# Nanobody design against a transposase zinc-ribbon domain-containing protein

The target is a transposase zinc-ribbon domain-containing protein: MRPETLLAKFNLKGMNYQAIHQGGRSKFSVEEQLAMVGVSWKSSPIGFLVLFVETQDCRYSRQALEKEIQSEIATLTQNWRGQRSESAFAAMVDAAIEEATHPQGTICSSCGGSGLYKTSHRQMRKCTHCEEGRVLWRPESRYVAMCSRGFICSYPIFKRYNAILEELSQWLAAKRNAAMLTLMERIEREEETYALMN

Starting nanobody, numbered sequentially rather than by an antibody scheme: QVQLQESGGGLVQAGGSLRLSCAVSGSTLSTYDMDWYRQAPGKQRELVASLMDDGEIYYADSVKGRFTITRDNAKNTVYLQMNSLKPEDTAVYYCHAFRVTRRRGIDMSEYWGQGTQVTVSS

Here is the predicted structure of the unmutated complex.
């Protein structure tokens, strides 16, 4: 069973087992599937918030995640002695979520995320600017991400804040990966138990 | 303790040249982003040039092509060569050092010099 399927069905706001439908066949009941996520998310709540934003675009999870990131910025910057920019901190909350929920990279602007372009002879060819429609996260990607969210500045000014944004991105990636591993281990254990009984 | 000491300011006619120096003591300058700022009377302090710790260089559009930032690691000194000076370049010029350290979390260090006056007469 794929963890993405379970994550897409889980509703944090309310436990509505009736809203989850299986069009195909599953060896687990709906209740068993929801329990796998419910038990697992407590091990890495921030990581599951990232996964729910990634898989469902869940507004409640995004709002909770924003608050967690704002708290982490406050911790990271408690010894900051330079000038502070509220617009920089606001932009980096959104930029960090964008990176954390797109671990394969940003959408390529040249091909629009398709990974292909059309030649003058109506042939489709591989886009030369990306990997399957995605551009991996780099310092330039983070600069663009903050600029597009209202922090317009010279590169040396961005560089001052970039250390915070890099720490946030690494922290969220670690939380996301921990949550995914916990869920995968739970699914594997439940599948082993099912195989022994059947 | 890190200290920055500017020198080389003064009065110069339009079209002239000056070289500002910033001597760094208490630390090795190569681990910092080294910047020049200026502040004209009644205006906010603005970034003029930056020599970043990875060797990249930035210039404000108003000075690009006329000003050059360099460093001498042996003398632990940063320079701003200012050519083709204009009256609008009249300001107090400040040396600035900025560094991020990530040993046990994020630690931000910022140091300013006292400033040196540059006056460009028409």
């Amino acid at each position: 069973m794929r963890p993405e399927t379970l994550l897409a069905k889980f509703n944090l706001k309310g436990m509505n087992y009736q809203a989850i439908h299986q069009g195909g066949r599953s060896k687990f009941s709906v209740e068993e599937q929801l329990a796998m996520v419910g038990v697992s998310w407590k091990s890495s709540p921030i990581g599951f918030l990232v996964l729910f934003v990634e898989t469902q675009d869940c507004r409640y999870s995004r709002q909770a995640l924003e608050k967690e990131i704002q708290s982490e910025i406050a911790t990271l910057t408690q010894n900051w002695r330079g000038q502070r920019s509220e617009s920089a901190f606001a932009a980096m909350v959104d930029a960090a979520i964008e990176e954390a929920t797109h671990p394969q990279g940003t959408i390529c602007s040249s091909c629009g995320g398709s990974g292909l372009y059309k030649t003058s002879h109506r042939q489709m060819r591989k886009c030369t600017h990306c990997e399957e429609g995605r551009v991996l996260w780099r310092p330039e990607s983070r600069y663009v991400a903050m600029c597009s969210r209202g922090f317009i500045c010279s590169y040396p000014i961005f560089k001052r804040y970039n250390a915070i944004l890099e720490e946030l991105s690494q922290w969220l990636a670690a939380k996301r990966n921990a949550a995914m591993l916990t869920l995968m281990e739970r699914i594997e254990r439940e599948e082993e138990t099912y195989a022994l009984m059947n | 303790q890190v200290q920055l000491q500017e020198s080389g300011g003064g009065l110069v006619q339009a079209g002239g040249s000056l070289r500002l120096s910033c001597a760094v003591s208490g630390s090795t300058l190569s681990t910092y982003d080294m910047d020049w700022y200026r502040q004209a009377p009644g205006k906010q302090r603005e970034l003029v040039a930056s020599l970043m710790d990875d060797g990249e260089i930035y210039y404000a559009d108003s000075v690009k092509g006329r000003f050059t930032i360099t460093r001498d690691n042996a003398k632990n000194t940063v320079y701003l060569q200012m050519n083709s000076l204009k009256p609008e370049d009249t300001a107090v010029y400040y040396c600035h050092a900025f560094r991020v350290t990530r040993r046990r979390g994020i630690d931000m260090s910022e140091y300013w010099g006292q400033g040196t006056q540059v006056t460009v007469s028409s």

All structures and affinities here are computed predictions, with no binding measurements behind them.

## The contacts around target Arg160 and Ala163

Trial 1 applies D35G/F98M/V100D to the starting design, which serves as the parent. Binder Asp35 in CDR1 forms a salt bridge with target Arg160, while in CDR3 Phe98 rests against that arginine and Val100 against Ala163. Predicted affinity decreases sharply, and no reliable complex is modelled. The edits remove a charge partner and change two nonpolar contacts at once, so their effects cannot be separated.

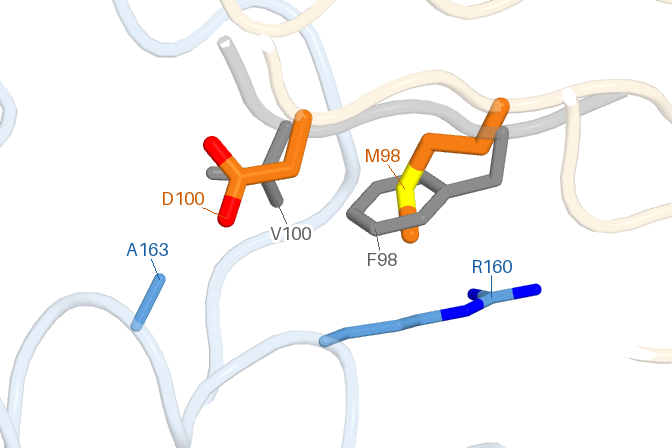
V100D and F98M near target Arg160 and Ala163, with the variant laid onto the parent's pose, old side chains gray, new ones orange and target residues blue. In every panel, a dashed line is a polar contact in that particular model; the text goes by what most predictions agree on, which may be fewer bonds.

Trial 2 makes V100D alone, replacing the valine beside target Ala163. Again predicted affinity falls steeply, with no dependable pose. This edit is enough to upset the complex, probably because a carboxylate is costly to shield from water against a nonpolar surface.

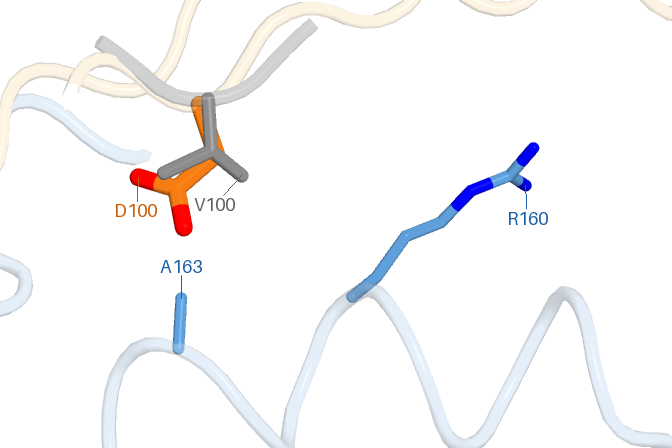
V100D with target Arg160 and Ala163.

## CDR2 at target Tyr155, Pro156 and Lys159

In trial 3, M52V changes a CDR2 methionine that lies across target Tyr155, Pro156 and Lys159. The result is a large decrease in predicted affinity, and the binder finds no convincing placement. Short, branched valine may be unable to follow the surface as flexible methionine does.

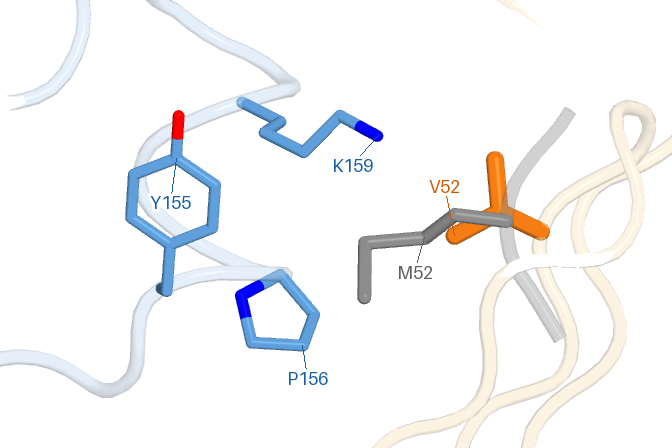
M52V with target Tyr155, Pro156 and Lys159.

## CDR3 between target Leu76 and Glu167

Trial 4, S109Q, lengthens a binder serine that only grazes target Arg81. Predicted affinity is essentially unchanged, and the parent stays. Glutamine makes equally little contact, suggesting a peripheral position. Additional contacts elsewhere, including salt bridges from binder Arg102 to target Glu167 and binder Asp107 to target Arg81, bring no net benefit.

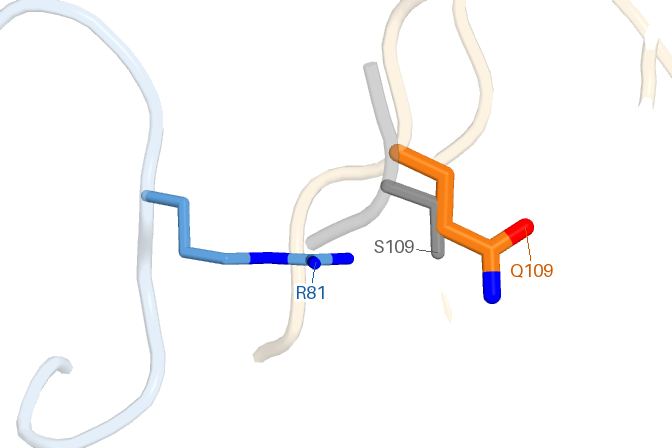
S109Q with target Arg81.

Trial 5 tests V100I at the valine touching target Ala163. Predicted affinity increases, and this variant becomes the parent. Ile100 also reaches target Trp80 and Arg160. Binder Asp33 switches from target Lys159 to Arg160, Asp54 pairs with Lys159, and Arg102 gains Glu167, while binder Met52 loses Tyr155 and Lys159. The gain may come from a better nonpolar fit in this setting or from the rearranged salt bridges.

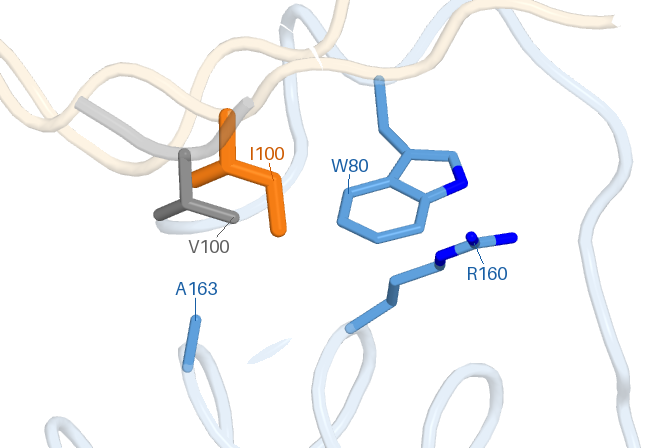
V100I with target Trp80, Arg160 and Ala163.

With R102G, trial 6 removes a binder side chain that touches target Ala163 and forms salt bridges with Glu166 and Glu167. Predicted affinity decreases. Glycine holds no lasting contact, and although neighboring binder Arg103 takes over Glu167, other CDR3 contacts with target Glu167 and Asn79 disappear. The acidic patch appears to favor a positive charge at 102, and glycine may also loosen the loop.

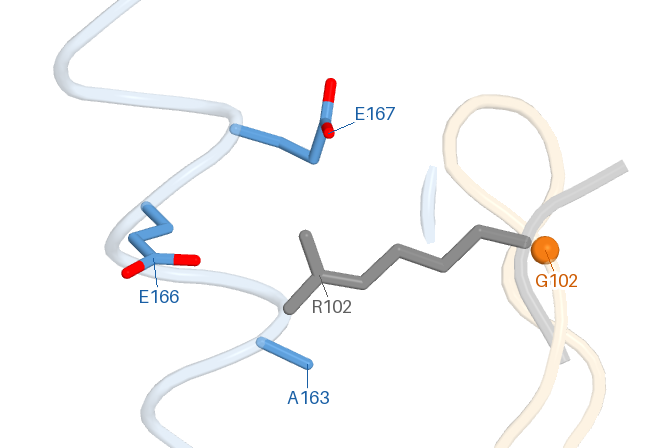
R102G with target Ala163, Glu166 and Glu167.

Trial 7 is M108F, at a binder methionine lying along target Trp80, Arg81 and Gly82. Predicted affinity holds about level, so methionine is kept. The ring retains Trp80 but trades the other two partners for Thr77 and Ile164, and the backbone hydrogen bond between binder Ile106 and target Leu76 is lost. Gains and losses plausibly cancel.

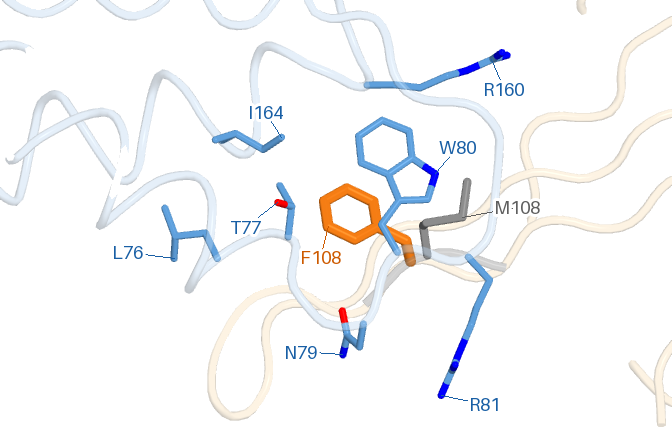
M108F with target residues including Thr77, Trp80, Arg81 and Ile164.

In trial 8, D107Y replaces a binder aspartate that touches target Asn79 and hydrogen bonds to it. Predicted affinity drops. Tyrosine preserves both interactions, so the local contacts do not explain the result. Farther away, binder Asp33 moves from target Arg160 back to Lys159, and binder Asp54 loses its salt bridge.

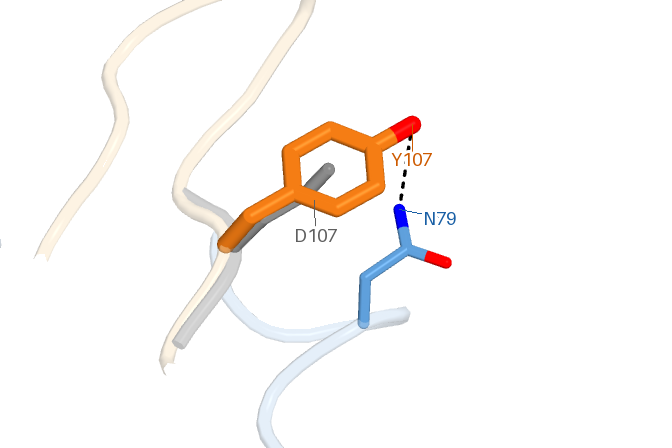
D107Y with target Asn79.

## CDR2 and CDR3 across both sides of the site

Trial 9 combines D53Q/R102N/I106Y. Binder Asp53 pairs with target Lys159, and Arg102 with Glu166 and Glu167. Binder Ile106 sits among target Trp80, Ala163, Ile164 and Glu167, with its backbone hydrogen bonded to Leu76. Predicted affinity decreases greatly, leaving no trustworthy pose. Neutralizing two salt-bridging residues is a plausible cause, but the tyrosine's contribution is unknown.

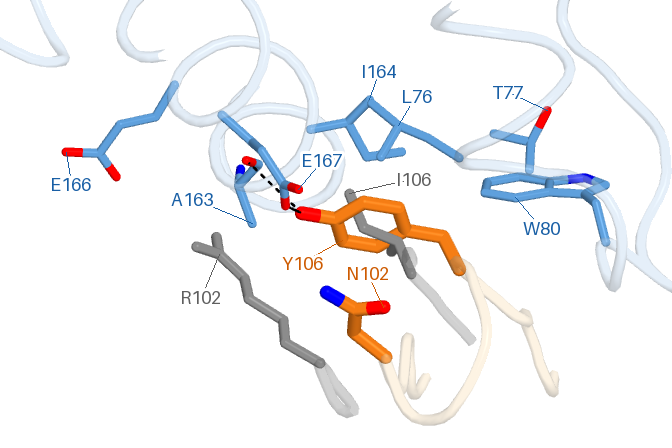
I106Y and R102N with target residues including Trp80, Ile164, Glu166 and Glu167.

Trial 10 introduces Y58W/I106F/D107E. Binder Tyr58 in CDR2 covers target Ser154 and Pro156, Ile106 occupies the site between Trp80 and Ile164, and Asp107 hydrogen bonds to Asn79. Predicted affinity increases, and all three edits pass into the new parent. Trp58 keeps the same partners, Phe106 adds packing against target Leu76, and Glu107 touches Asn79 without the hydrogen bond. Binder Glu56 replaces Asp53 as a partner of target Lys159. Larger aromatic surfaces may fill the interface better, though no single edit can be credited.

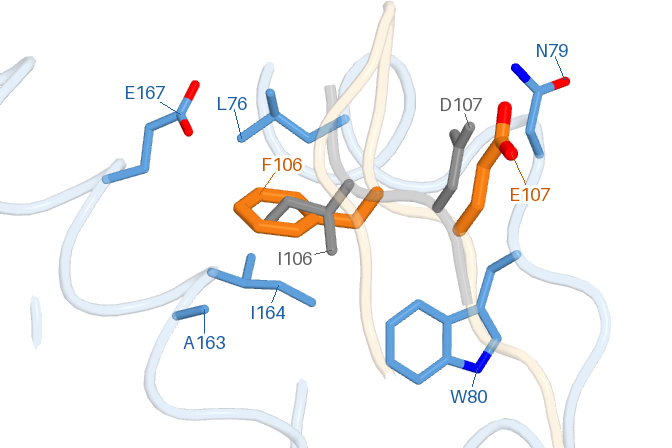
I106F and D107E with target Leu76, Asn79, Trp80, Ala163, Ile164 and Glu167.

Trial 11, E56L, replaces the CDR2 glutamate now paired with target Lys159. Predicted affinity rises, making this variant the parent. Leu56 only brushes target Tyr155, so new packing explains little. Binder Asp33 and Asp53 regain their salt bridges with Lys159 as Asp54 lets go. Removing one of several competing carboxylates may let better-placed ones engage the lysine.

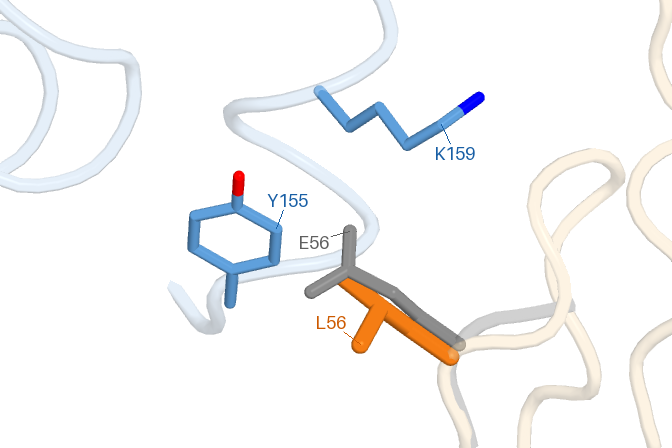
E56L with target Tyr155 and Lys159.

Trial 12 makes W58Y/R102T/F106I. Binder Trp58 lies on target Ser154 and Pro156, Arg102 pairs with Glu167, and Phe106 contacts Leu76, Trp80, Ala163, Ile164 and Glu167. A large decrease in predicted affinity follows. Tyr58 keeps its partners, but Thr102 has no persistent contact, and Ile106 loses Ala163 and Leu76, including the backbone hydrogen bond. Losing both a charge pair and nonpolar packing probably weakens the hold of CDR3, although the edits are not separated here.

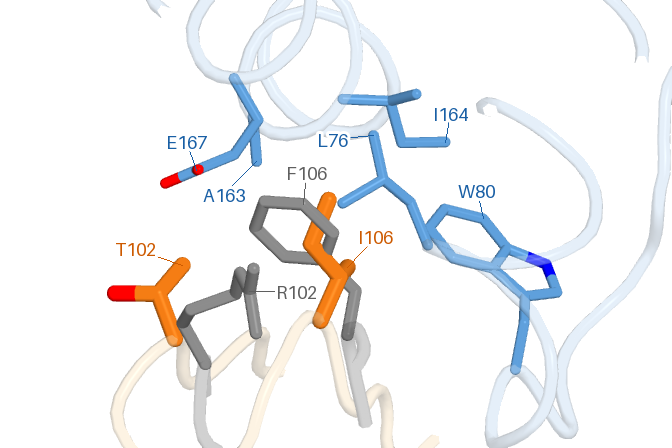
F106I and R102T with target Leu76, Trp80, Ala163, Ile164 and Glu167.

## The patches around target Pro156 and Trp80

In trial 13, M52Y puts an aromatic ring where binder methionine meets target Tyr155, Pro156 and Lys159. Predicted affinity falls sharply, and no reliable pose emerges. Since both smaller valine and bulkier tyrosine do badly, the position seems to need methionine's slender, adaptable shape.

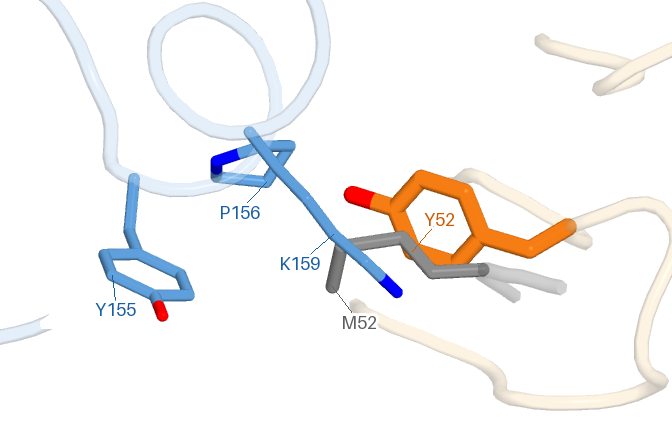
M52Y with target Tyr155, Pro156 and Lys159.

Trial 14 tests F106N at the binder ring surrounded by target Leu76, Trp80, Ala163, Ile164 and Glu167. Predicted affinity decreases. Asparagine hydrogen bonds to Glu167 and to the backbone of Leu76, but packs only against Ile164. These polar interactions apparently cannot repay the loss of a broad nonpolar contact.

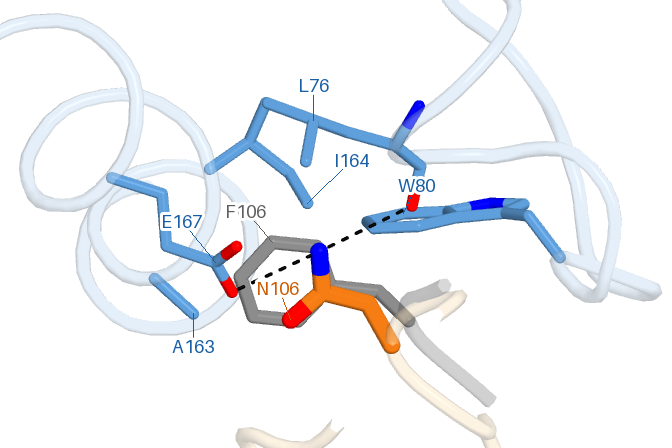
F106N with target Leu76, Trp80, Ala163, Ile164 and Glu167.

Trial 15, S50Y, enlarges a CDR2 serine that sits against target Pro156. There is a steep decrease in predicted affinity, and the complex cannot be modelled with confidence. The proline probably lies too close to leave room for a ring.

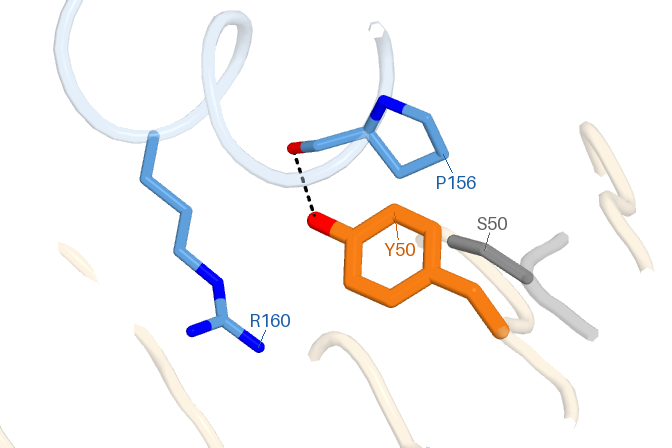
S50Y with target Pro156 and Arg160.

In trial 16, F106R puts a positive charge in place of the ring that spans target Leu76, Trp80, Ala163, Ile164 and Glu167. Predicted affinity decreases by a wide margin. Arg106 keeps only Glu167, forming a salt bridge with it, while binder Arg102 loses its own bridge to that residue. The edit thus appears to give up the nonpolar site merely to exchange one charge pair for another.

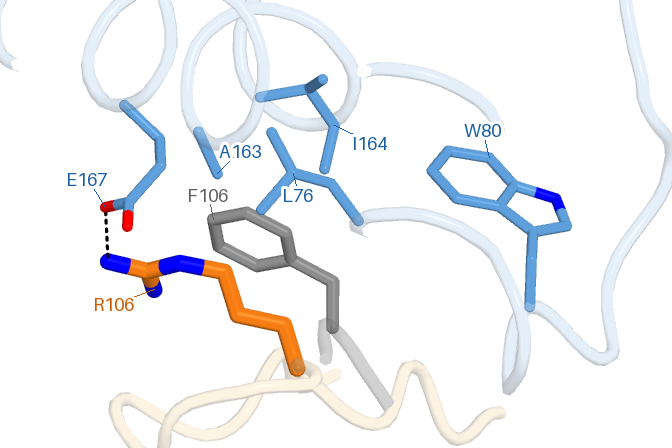
F106R with target Leu76, Trp80, Ala163, Ile164 and Glu167.

Trial 17 reverses a charge with E107R, at the binder glutamate touching target Asn79. Predicted affinity stays about the same, and the parent is retained. Arg107 lies against target Arg81, bringing like charges together. Meanwhile binder Arg104 gains a hydrogen bond to target Asn79 involving the backbone, and Phe106 and Met108 gain backbone hydrogen bonds with target Trp80. These may offset the repulsion.

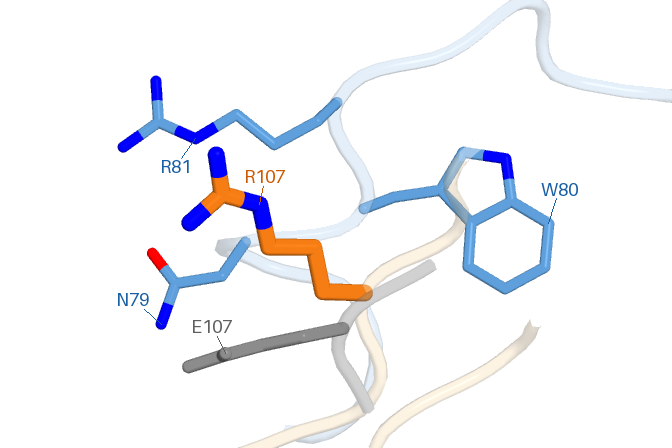
E107R with target Asn79, Trp80 and Arg81.

Trial 18, I100V, restores the starting residue where binder isoleucine now touches only target Trp80. Predicted affinity increases, and the edit is kept. Val100 contacts both Trp80 and Arg160. Isoleucine was favored in trial 5, so the preferred size seems to depend on the surroundings. With the larger Phe106 now also against Trp80, valine may fit more comfortably.

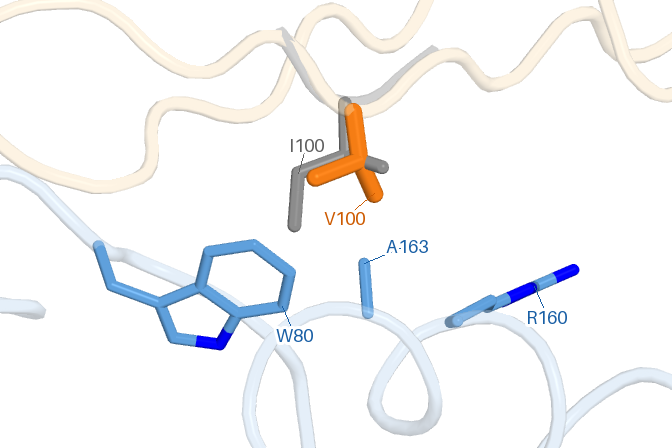
I100V with target Trp80, Arg160 and Ala163.

## The complete interface

The best design is the variant from trial 18, which differs from the start by E56L/Y58W/I106F/D107E. Its predicted affinity is much higher than that of the starting nanobody, and its interface is modelled with confidence.

Its sequence is: QVQLQESGGGLVQAGGSLRLSCAVSGSTLSTYDMDWYRQAPGKQRELVASLMDDGLIWYADSVKGRFTITRDNAKNTVYLQMNSLKPEDTAVYYCHAFRVTRRRGFEMSEYWGQGTQVTVSS

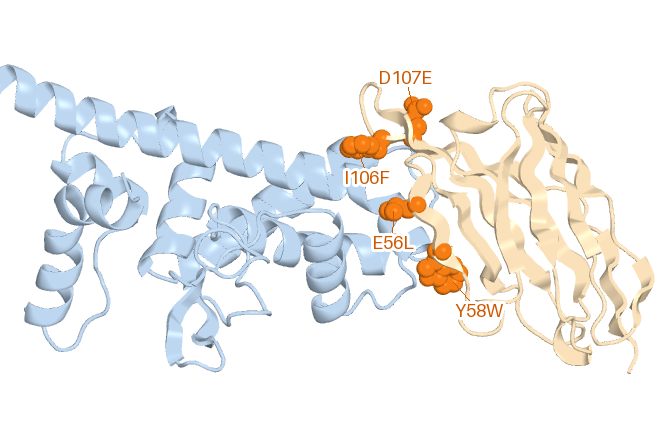
The whole final complex, with the target pale blue, the binder pale orange and side chains that differ from the start as orange spheres.

## What the target wants from a binder

The predictions favor a large nonpolar residue at binder position 106, where phenylalanine covers target Leu76, Trp80, Ala163 and Ile164 and makes a backbone hydrogen bond to Leu76. Asparagine and arginine both lower predicted affinity there. Binder Phe98 and Met108 complete the packing around Trp80, with phenylalanine tolerated at 108. Position 100 suits valine or isoleucine, depending on its neighbors, and aspartate should be avoided.

Around target Pro156, shape appears to matter most. The models favor a small serine at binder position 50 and flexible methionine at 52, with tyrosine disfavored at both and valine at 52. Framework Leu47 and an aromatic residue at 58 also cover the proline.

The favored charges are binder Asp33 and Asp53 facing target Lys159, Asp35 facing Arg160 with a hydrogen bond from framework Tyr37, and Arg102 facing Glu167. Every variant lacking Arg102 has lower predicted affinity. An extra salt bridge is not automatically useful, since leucine is preferred to glutamate at 56. At the edge, binder position 109 accepts serine or glutamine, and 107 accepts either charge but disfavors tyrosine.